Interviewer: The target is a winged helix-turn-helix transcriptional regulator from Actinomycetota, possibly just one domain of it.

Target sequence: MKDPPPPDAREPAPTAAAPTPRQWTFLTNHGHVLICLSRNPDARIRDVAAQVGITERAAQGILSELEADGYVTKVKRGRRNRYRIHREQTFRHPAEDSHPVGDLLEIFTTRK

Starting minibinder, 75 residues: SLAEEYARKAQESLNEALKLQEQGASNDDVEDAFDDAGFYANKYINNAYDKREAYYLYSYIEYQKEKFRELVAAQ

Predicted complex (target, then binder):
């Protein structure tokens, strides 16, 4: 099969996160993705996107940023991806940076 | 360069996804290879000085993944 013509070379529009009905939440989508991965370290990108309520492109972008900043490491188990979260890494905002992200995740990973 | 390394990893993962498809590997294995390709293509976008080729590669990966998912849905 012949390759399709390349898409338009310009930068695509950023994919907006799906907002809650009230237009704001206490956590950013980076926090939501971390929580998702802590519950399902073997998650596929489509599963992360569906659970957080964002596009796969947005989820890929967030995952790339989390990995680049040292919050997750992508590892292989056979052909399957597994995500190790570095719970010792601190929050980035100065209001929060005395705590490791593991403190946030503990709140949400001890429930059914 | 770092961007070139991510481009290489994205292309390798895309090629693996297409090879697995052709060989009749499980849908999960093919999906996992496409996830790898997307992951490295995003890193390529983020690290490339001239982003034009990085967006082309990402879009081509999405195109191939969508075709794969359409075939799976038709089963």
């Amino acid at each position: 099969m012949k390759d399709p013509p390349p898409p338009d070379a310009r930068e695509p529009a950023p994919t907006a996160a799906a907002p809650t009905p009230r237009q704001w939440t206490f956590l950013t989508n980076h926090g939501h993705v971390l929580i998702c991965l802590s519950r399902n370290p073997d998650a596929r990108i489509r599963d992360v996107a569906a659970q957080v309520g964002i596009t796969e492109r947005a989820a890929q972008g967030i995952l790339s940023e989390l990995e680049a900043d040292g919050y997750v490491t992508k590892v292989k188990r056979g052909r399957r991806n597994r995500y190790r979260i570095h719970r010792e890494q601190t929050f980035r905002h100065p209001a929060e940076d005395s705590h490791p992200v593991g403190d946030l995740l503990e709140i949400f990973t001890t429930r059914k | 360069s770092l961007a070139e390394e991510y481009a290489r990893k994205a292309q390798e993962s895309l090629n693996e996804a297409l090879k697995l498809q052709e060989q009749g590997a499980s849908n999960d294995d093919v999906e996992d290879a496409f996830d790898d390709a997307g992951f490295y293509a995003n890193k390529y976008i983020n690290n490339a000085y001239d982003k034009r080729e990085a967006y082309y590669l990402y879009s081509y990966i999405e195109y191939q993944k969508e075709k794969f998912r359409e075939l799976v849905a038709a089963q």

How does the design sit?

Designer: Its second helix supplies most of the contacts. There, Asp28, Asp29, Glu31, Asp32 and Asp36 pair with a positive patch made of the target's Arg44, Arg46, Lys74, Lys76 and Arg79, while Phe39 rests against target Leu63, Glu67 and Lys74. The third helix reaches the target's Glu56, Arg57 and proline-rich N-terminus. All structures here, and all verdicts on whether binding rises, falls or holds, are computed rather than measured.

Interviewer: Is the target predicted to be bound less tightly after the binder mutation Asp32Arg?

Designer: Yes, much less tightly. Asp32 forms a salt bridge with target Arg44 and lies against Arg80. With arginine, the binder cannot be placed reliably, probably because a positive side chain is repelled by those neighbors.

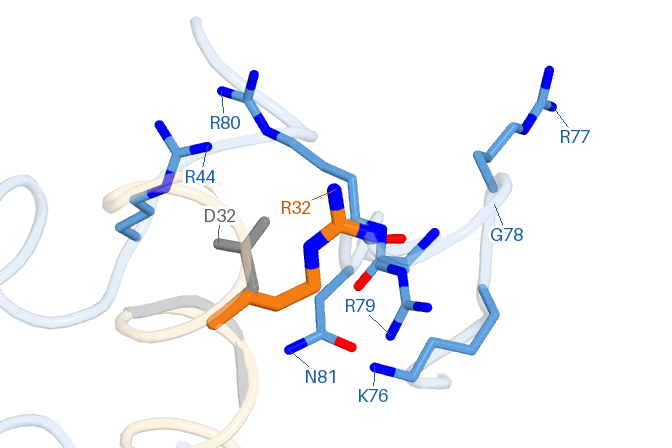
Asp32Arg overlaid on the parent pose near target Arg44 and Arg80, with the old side chain gray, the new one orange and target residues blue. The close-ups each come from a single predicted structure, whose polar contacts are dashed; the text counts only contacts that most of the models share.

Interviewer: Should Glu62Arg with Tyr63Phe strengthen or weaken binding?

Designer: They are predicted to weaken it greatly. In the parent sequence, Glu62 grazes target Arg57 and Tyr63 leans on target Pro4. The variant has no dependable pose. Repulsion between arginines is plausible, but the lost tyrosine hydroxyl could also matter.

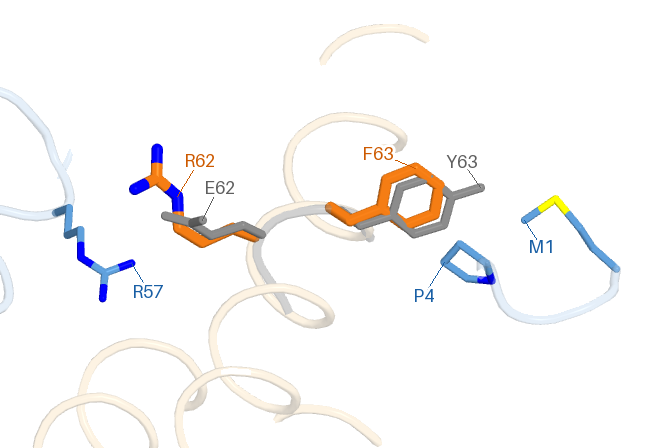
Glu62Arg and Tyr63Phe overlaid on the parent pose, with target Met1, Pro4 and Arg57.

Interviewer: Is Arg69His predicted to be the better binder?

Designer: No, predicted far worse. Arg69 bridges to target Glu56, despite sitting near the like-charged Arg46. Histidine, shorter and mostly neutral, only brushes Glu56, and two contacts with the target's N-terminus disappear. The bridge seems worth the nearby repulsion.

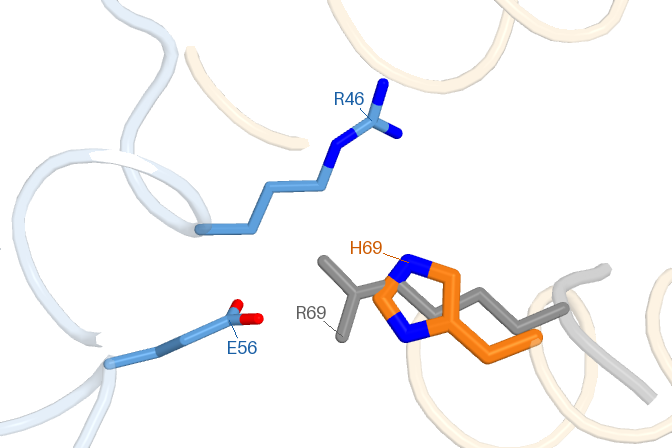
Arg69His beside target Arg46 and Glu56.

Interviewer: Do Tyr56Met and Glu62Arg together loosen the modelled binding?

Designer: Yes, severely. Tyr56's ring lies along target Pro6, Pro7 and Ala9, and the variant finds no convincing placement. Both variants carrying Arg62 fare badly, casting suspicion on a positive charge near target Arg57, though neither isolates it.

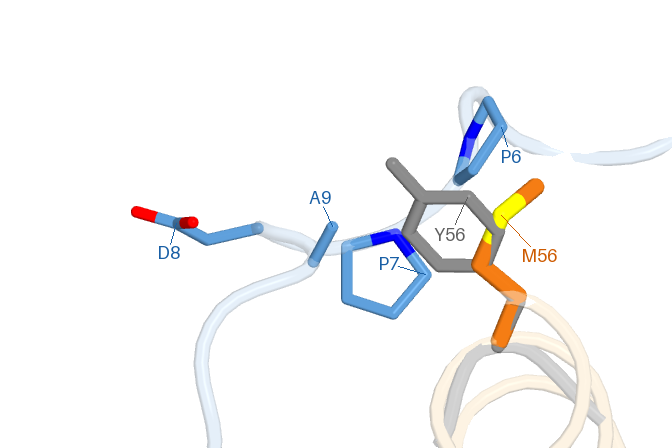
Tyr56Met overlaid on the parent pose, with target Pro6, Pro7 and Ala9.

Interviewer: Does Asp29Asn strengthen or weaken binding?

Designer: It is predicted to weaken it. Asparagine still touches target Arg79 but cannot keep aspartate's salt bridge, and a few distant contacts go too. Since the two have nearly the same shape, charge is the likely difference.

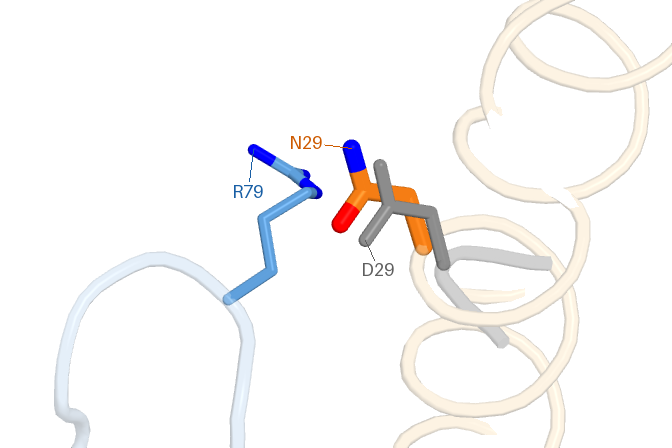
Asp29Asn beside target Arg79.

Interviewer: Would Asp32Tyr with Lys67Trp make a better binder?

Designer: No, a far worse one is predicted, with no trustworthy pose. Lys67 hardly reaches target Met1, whereas Asp32 holds the bridge to target Arg44. Losing that acid is the likelier cause, as with Asp32Arg, but tryptophan may contribute.

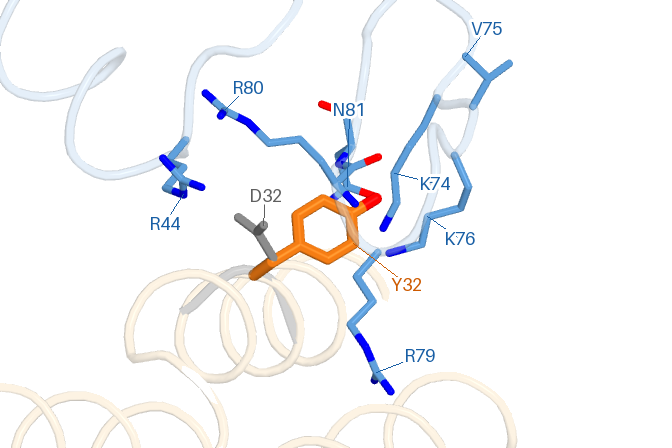
Asp32Tyr overlaid on the parent pose, with target Arg44, Arg80 and Asn81.

Interviewer: Will the target be held less tightly after Asp35Glu?

Designer: Yes, far less tightly by prediction. Asp35 nestles against target Ile45 and hydrogen-bonds to its backbone. Glutamate keeps the charge, yet the pose becomes uncertain, suggesting there is no room for its extra carbon.

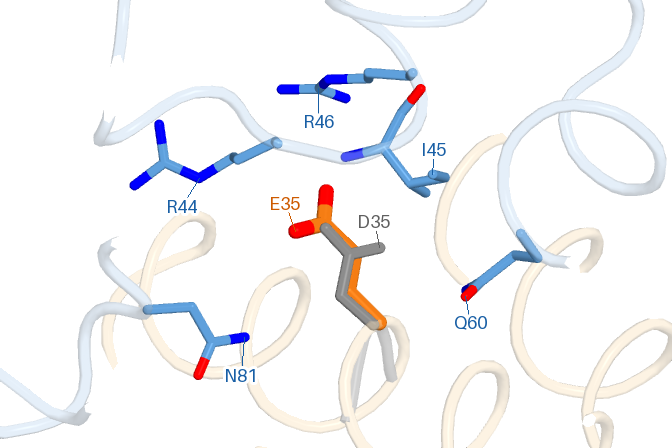
Asp35Glu overlaid on the parent pose, with target Ile45 and Gln60.

Interviewer: Which way do Lys43Leu and Ser59Glu move binding?

Designer: They are predicted to strengthen it, so this becomes the parent sequence. Position 43 trades a salt bridge with target Glu67 for nonpolar contact with Ser64 and Ala68. Position 59 leaves target Pro7 and bridges to Arg57. The binder's Asp28 also gains a bridge to target Arg46, while Asp35 loses its bond to target Ile45. Either mutation, or both, could explain the gain.

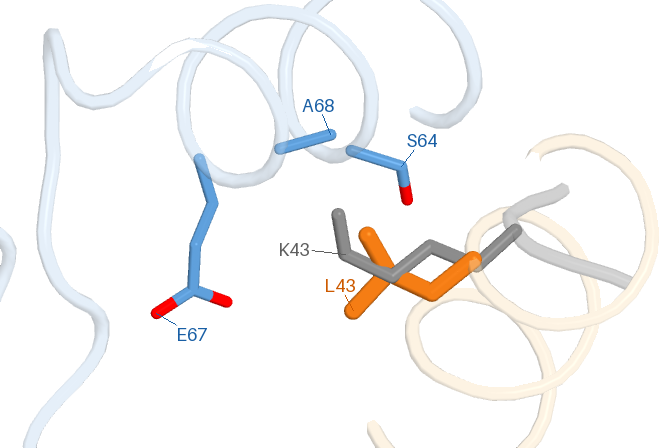
Lys43Leu with target Ser64, Glu67 and Ala68.

Interviewer: Is the variant with Phe39Tyr and Arg69Ile the better binder?

Designer: No, predicted worse. Tyrosine adds a hydrogen bond to target Glu67, but position 39's backbone bond to target Ser64 goes, and the binder shifts. Isoleucine gives up the bridge to target Glu56 and scarcely meets Arg46. Both changes may cost something.

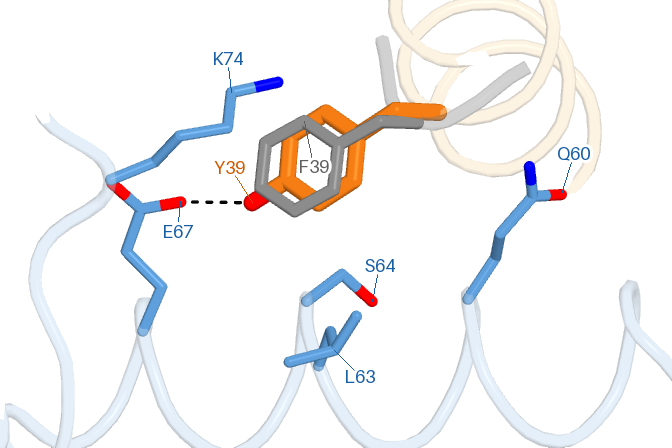
Phe39Tyr with target Leu63, Ser64, Glu67 and Lys74.

Interviewer: Is binding expected to be looser after Glu59Tyr?

Designer: Yes, much looser. Tyrosine touches target Pro6 and Arg57 and even hydrogen-bonds to the arginine, but the salt bridge is gone. Added contact apparently cannot replace the charge pairing.

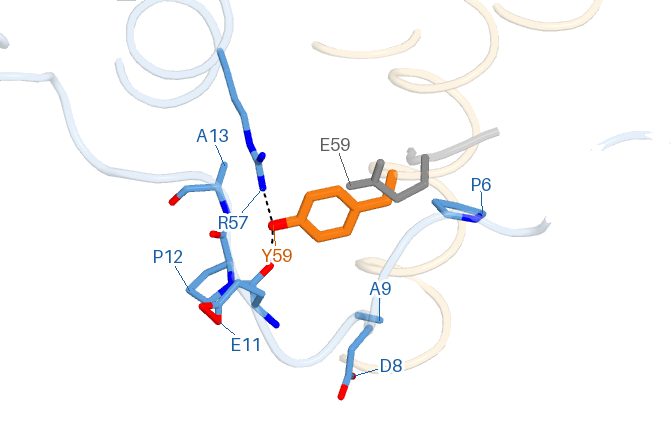
Glu59Tyr with target Pro6 and Arg57.

Interviewer: Do Phe39Tyr and Leu43Lys strengthen or weaken binding?

Designer: They are predicted to weaken it. Lysine regains its bridge to target Glu67, and tyrosine hydrogen-bonds to that same residue. But these positions lose their hold on target Leu63, Ser64 and Ala68, and the pose moves. This stretch seems to prefer nonpolar contact, although neither mutation is isolated.

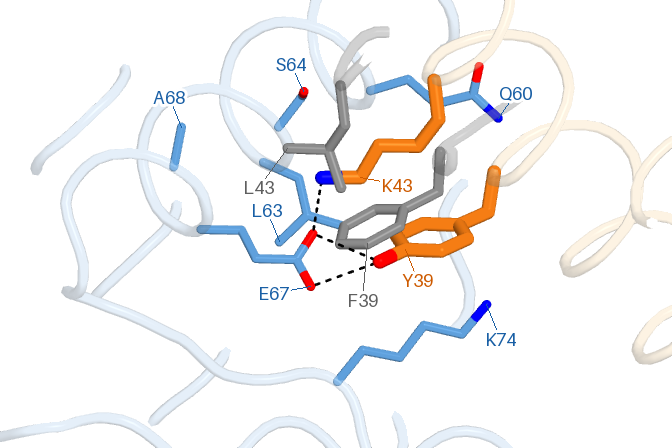
Phe39Tyr and Leu43Lys with target Leu63, Ser64, Glu67 and Ala68.

Interviewer: Does Gly38Leu give a better binder?

Designer: Yes, predicted better, and it is carried forward. Glycine offers target Gln60 almost nothing, while leucine settles against it. The binder's Asp35 gains a hydrogen bond to that glutamine as Tyr58 loses one. Leucine probably fills a gap, and it may also steady the helix.

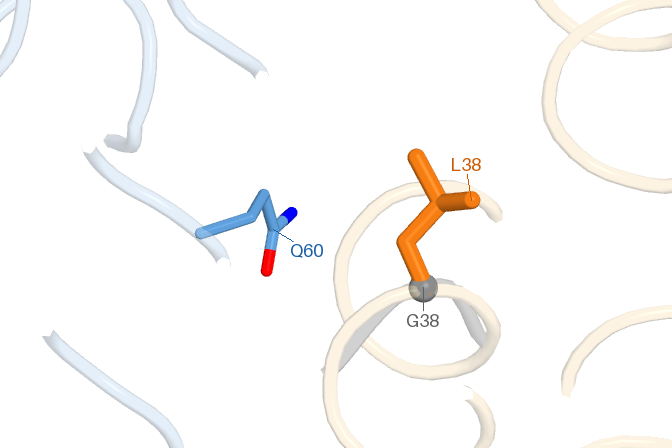
Gly38Leu beside target Gln60.

Interviewer: Will Glu31Lys leave the target less tightly bound?

Designer: Yes, the predicted loss is large, and no reliable pose emerges. Glu31 bridges to target Arg46 but lies near the negative Glu56. Lysine might suit that glutamate, yet repulsion from the arginine presumably dominates.

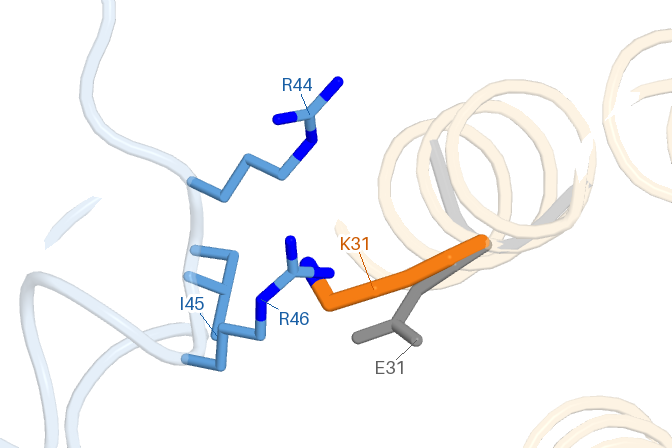
Glu31Lys overlaid on the parent pose, with target Arg44, Ile45 and Arg46.

Interviewer: Does Glu16Asp strengthen or weaken binding?

Designer: Neither; predicted binding stays about the same, and the parent sequence stands. On the binder's first helix, either acid bridges to target Arg79, whose long side chain can probably adjust.

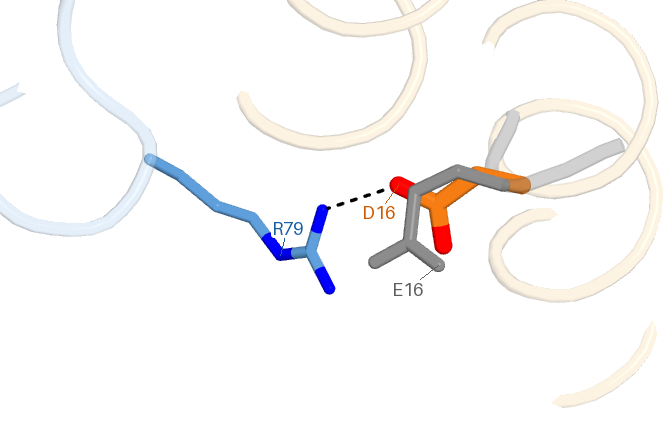
Glu16Asp beside target Arg79.

Interviewer: Are Glu31Asp and Arg69Lys predicted to make a better binder?

Designer: No, a worse one. Their respective bridges to target Arg46 and Glu56 both survive, although the binder's Asp28 loses its bridge to target Arg44. Shorter side chains may fit less well, but the contacts don't settle the cause.

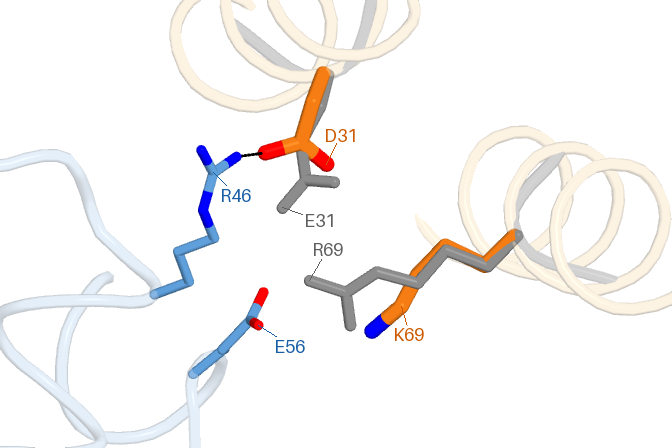
Glu31Asp and Arg69Lys with target Arg46 and Glu56, the parent overlaid on the variant's pose.

Interviewer: Is the target expected to be bound less tightly after Asn46Leu?

Designer: No, more tightly, and the mutation is kept. In the current parent sequence, Asn46 only skims target Ser64 and Glu65. Leucine lies snugly against both, and the binder's Leu43 now reaches target Glu67. This likely extends the nonpolar strip along the second helix.

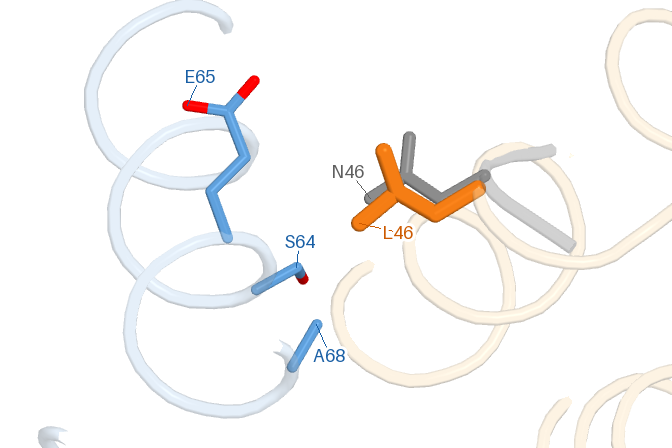
Asn46Leu with target Ser64, Glu65 and Ala68.

Interviewer: Would Tyr40Gln strengthen or weaken binding?

Designer: Neither; predicted binding is comparable, so Tyr40 stays. Both side chains have only glancing contact with target Lys74, and two contacts lost elsewhere seem to matter little.

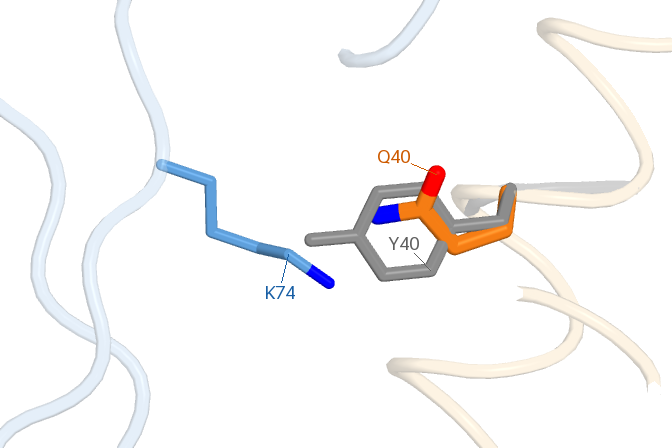
Tyr40Gln beside target Lys74, the parent overlaid on the variant's pose.

Interviewer: Which design comes out best overall?

Designer: The one combining Gly38Leu, Lys43Leu, Asn46Leu and Ser59Glu. It is predicted to bind far better than the start, with a confidently modelled interface.

Final sequence: SLAEEYARKAQESLNEALKLQEQGASNDDVEDAFDDALFYANLYILNAYDKREAYYLYEYIEYQKEKFRELVAAQ

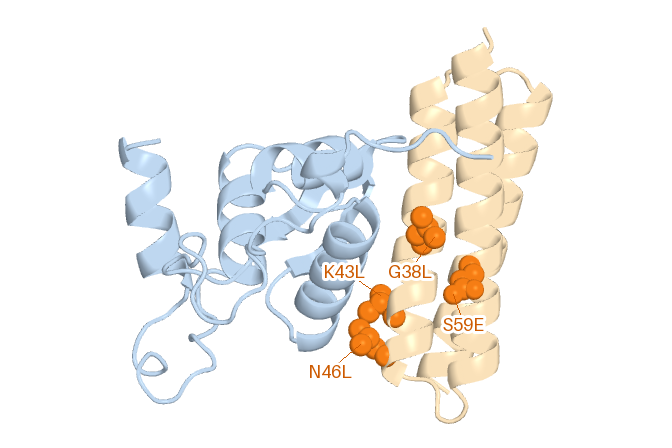
The final complex, with the target pale blue, the binder pale orange and side chains that differ from the start as orange spheres.

Interviewer: So what does this target want from a binder?

Designer: The predictions favor acids facing its positive patch: Asp29 for target Arg79, Glu31 for Arg46 and Asp32 for Arg44, flanked by the binder's Asp28 and Asp36. Position 35 does better with aspartate than with the longer glutamate.

Further along that helix, they favor nonpolar side chains. The binder's Leu38, Phe39, Leu43 and Leu46 cover the target helix from Gln60 to Ala68, and two of those leucines improve predicted binding where there had been almost no contact.

On the third helix, they favor complementary charges, with Glu59 and Glu62 facing target Arg57, and Lys65 and Arg69 facing target Glu56. Binder positions 16 and 40 tolerate the substitutions tried. The predictions argue against putting positive charges opposite the target's arginines, giving up a salt bridge for a mere hydrogen bond, or assuming that a swap is harmless because it keeps the charge.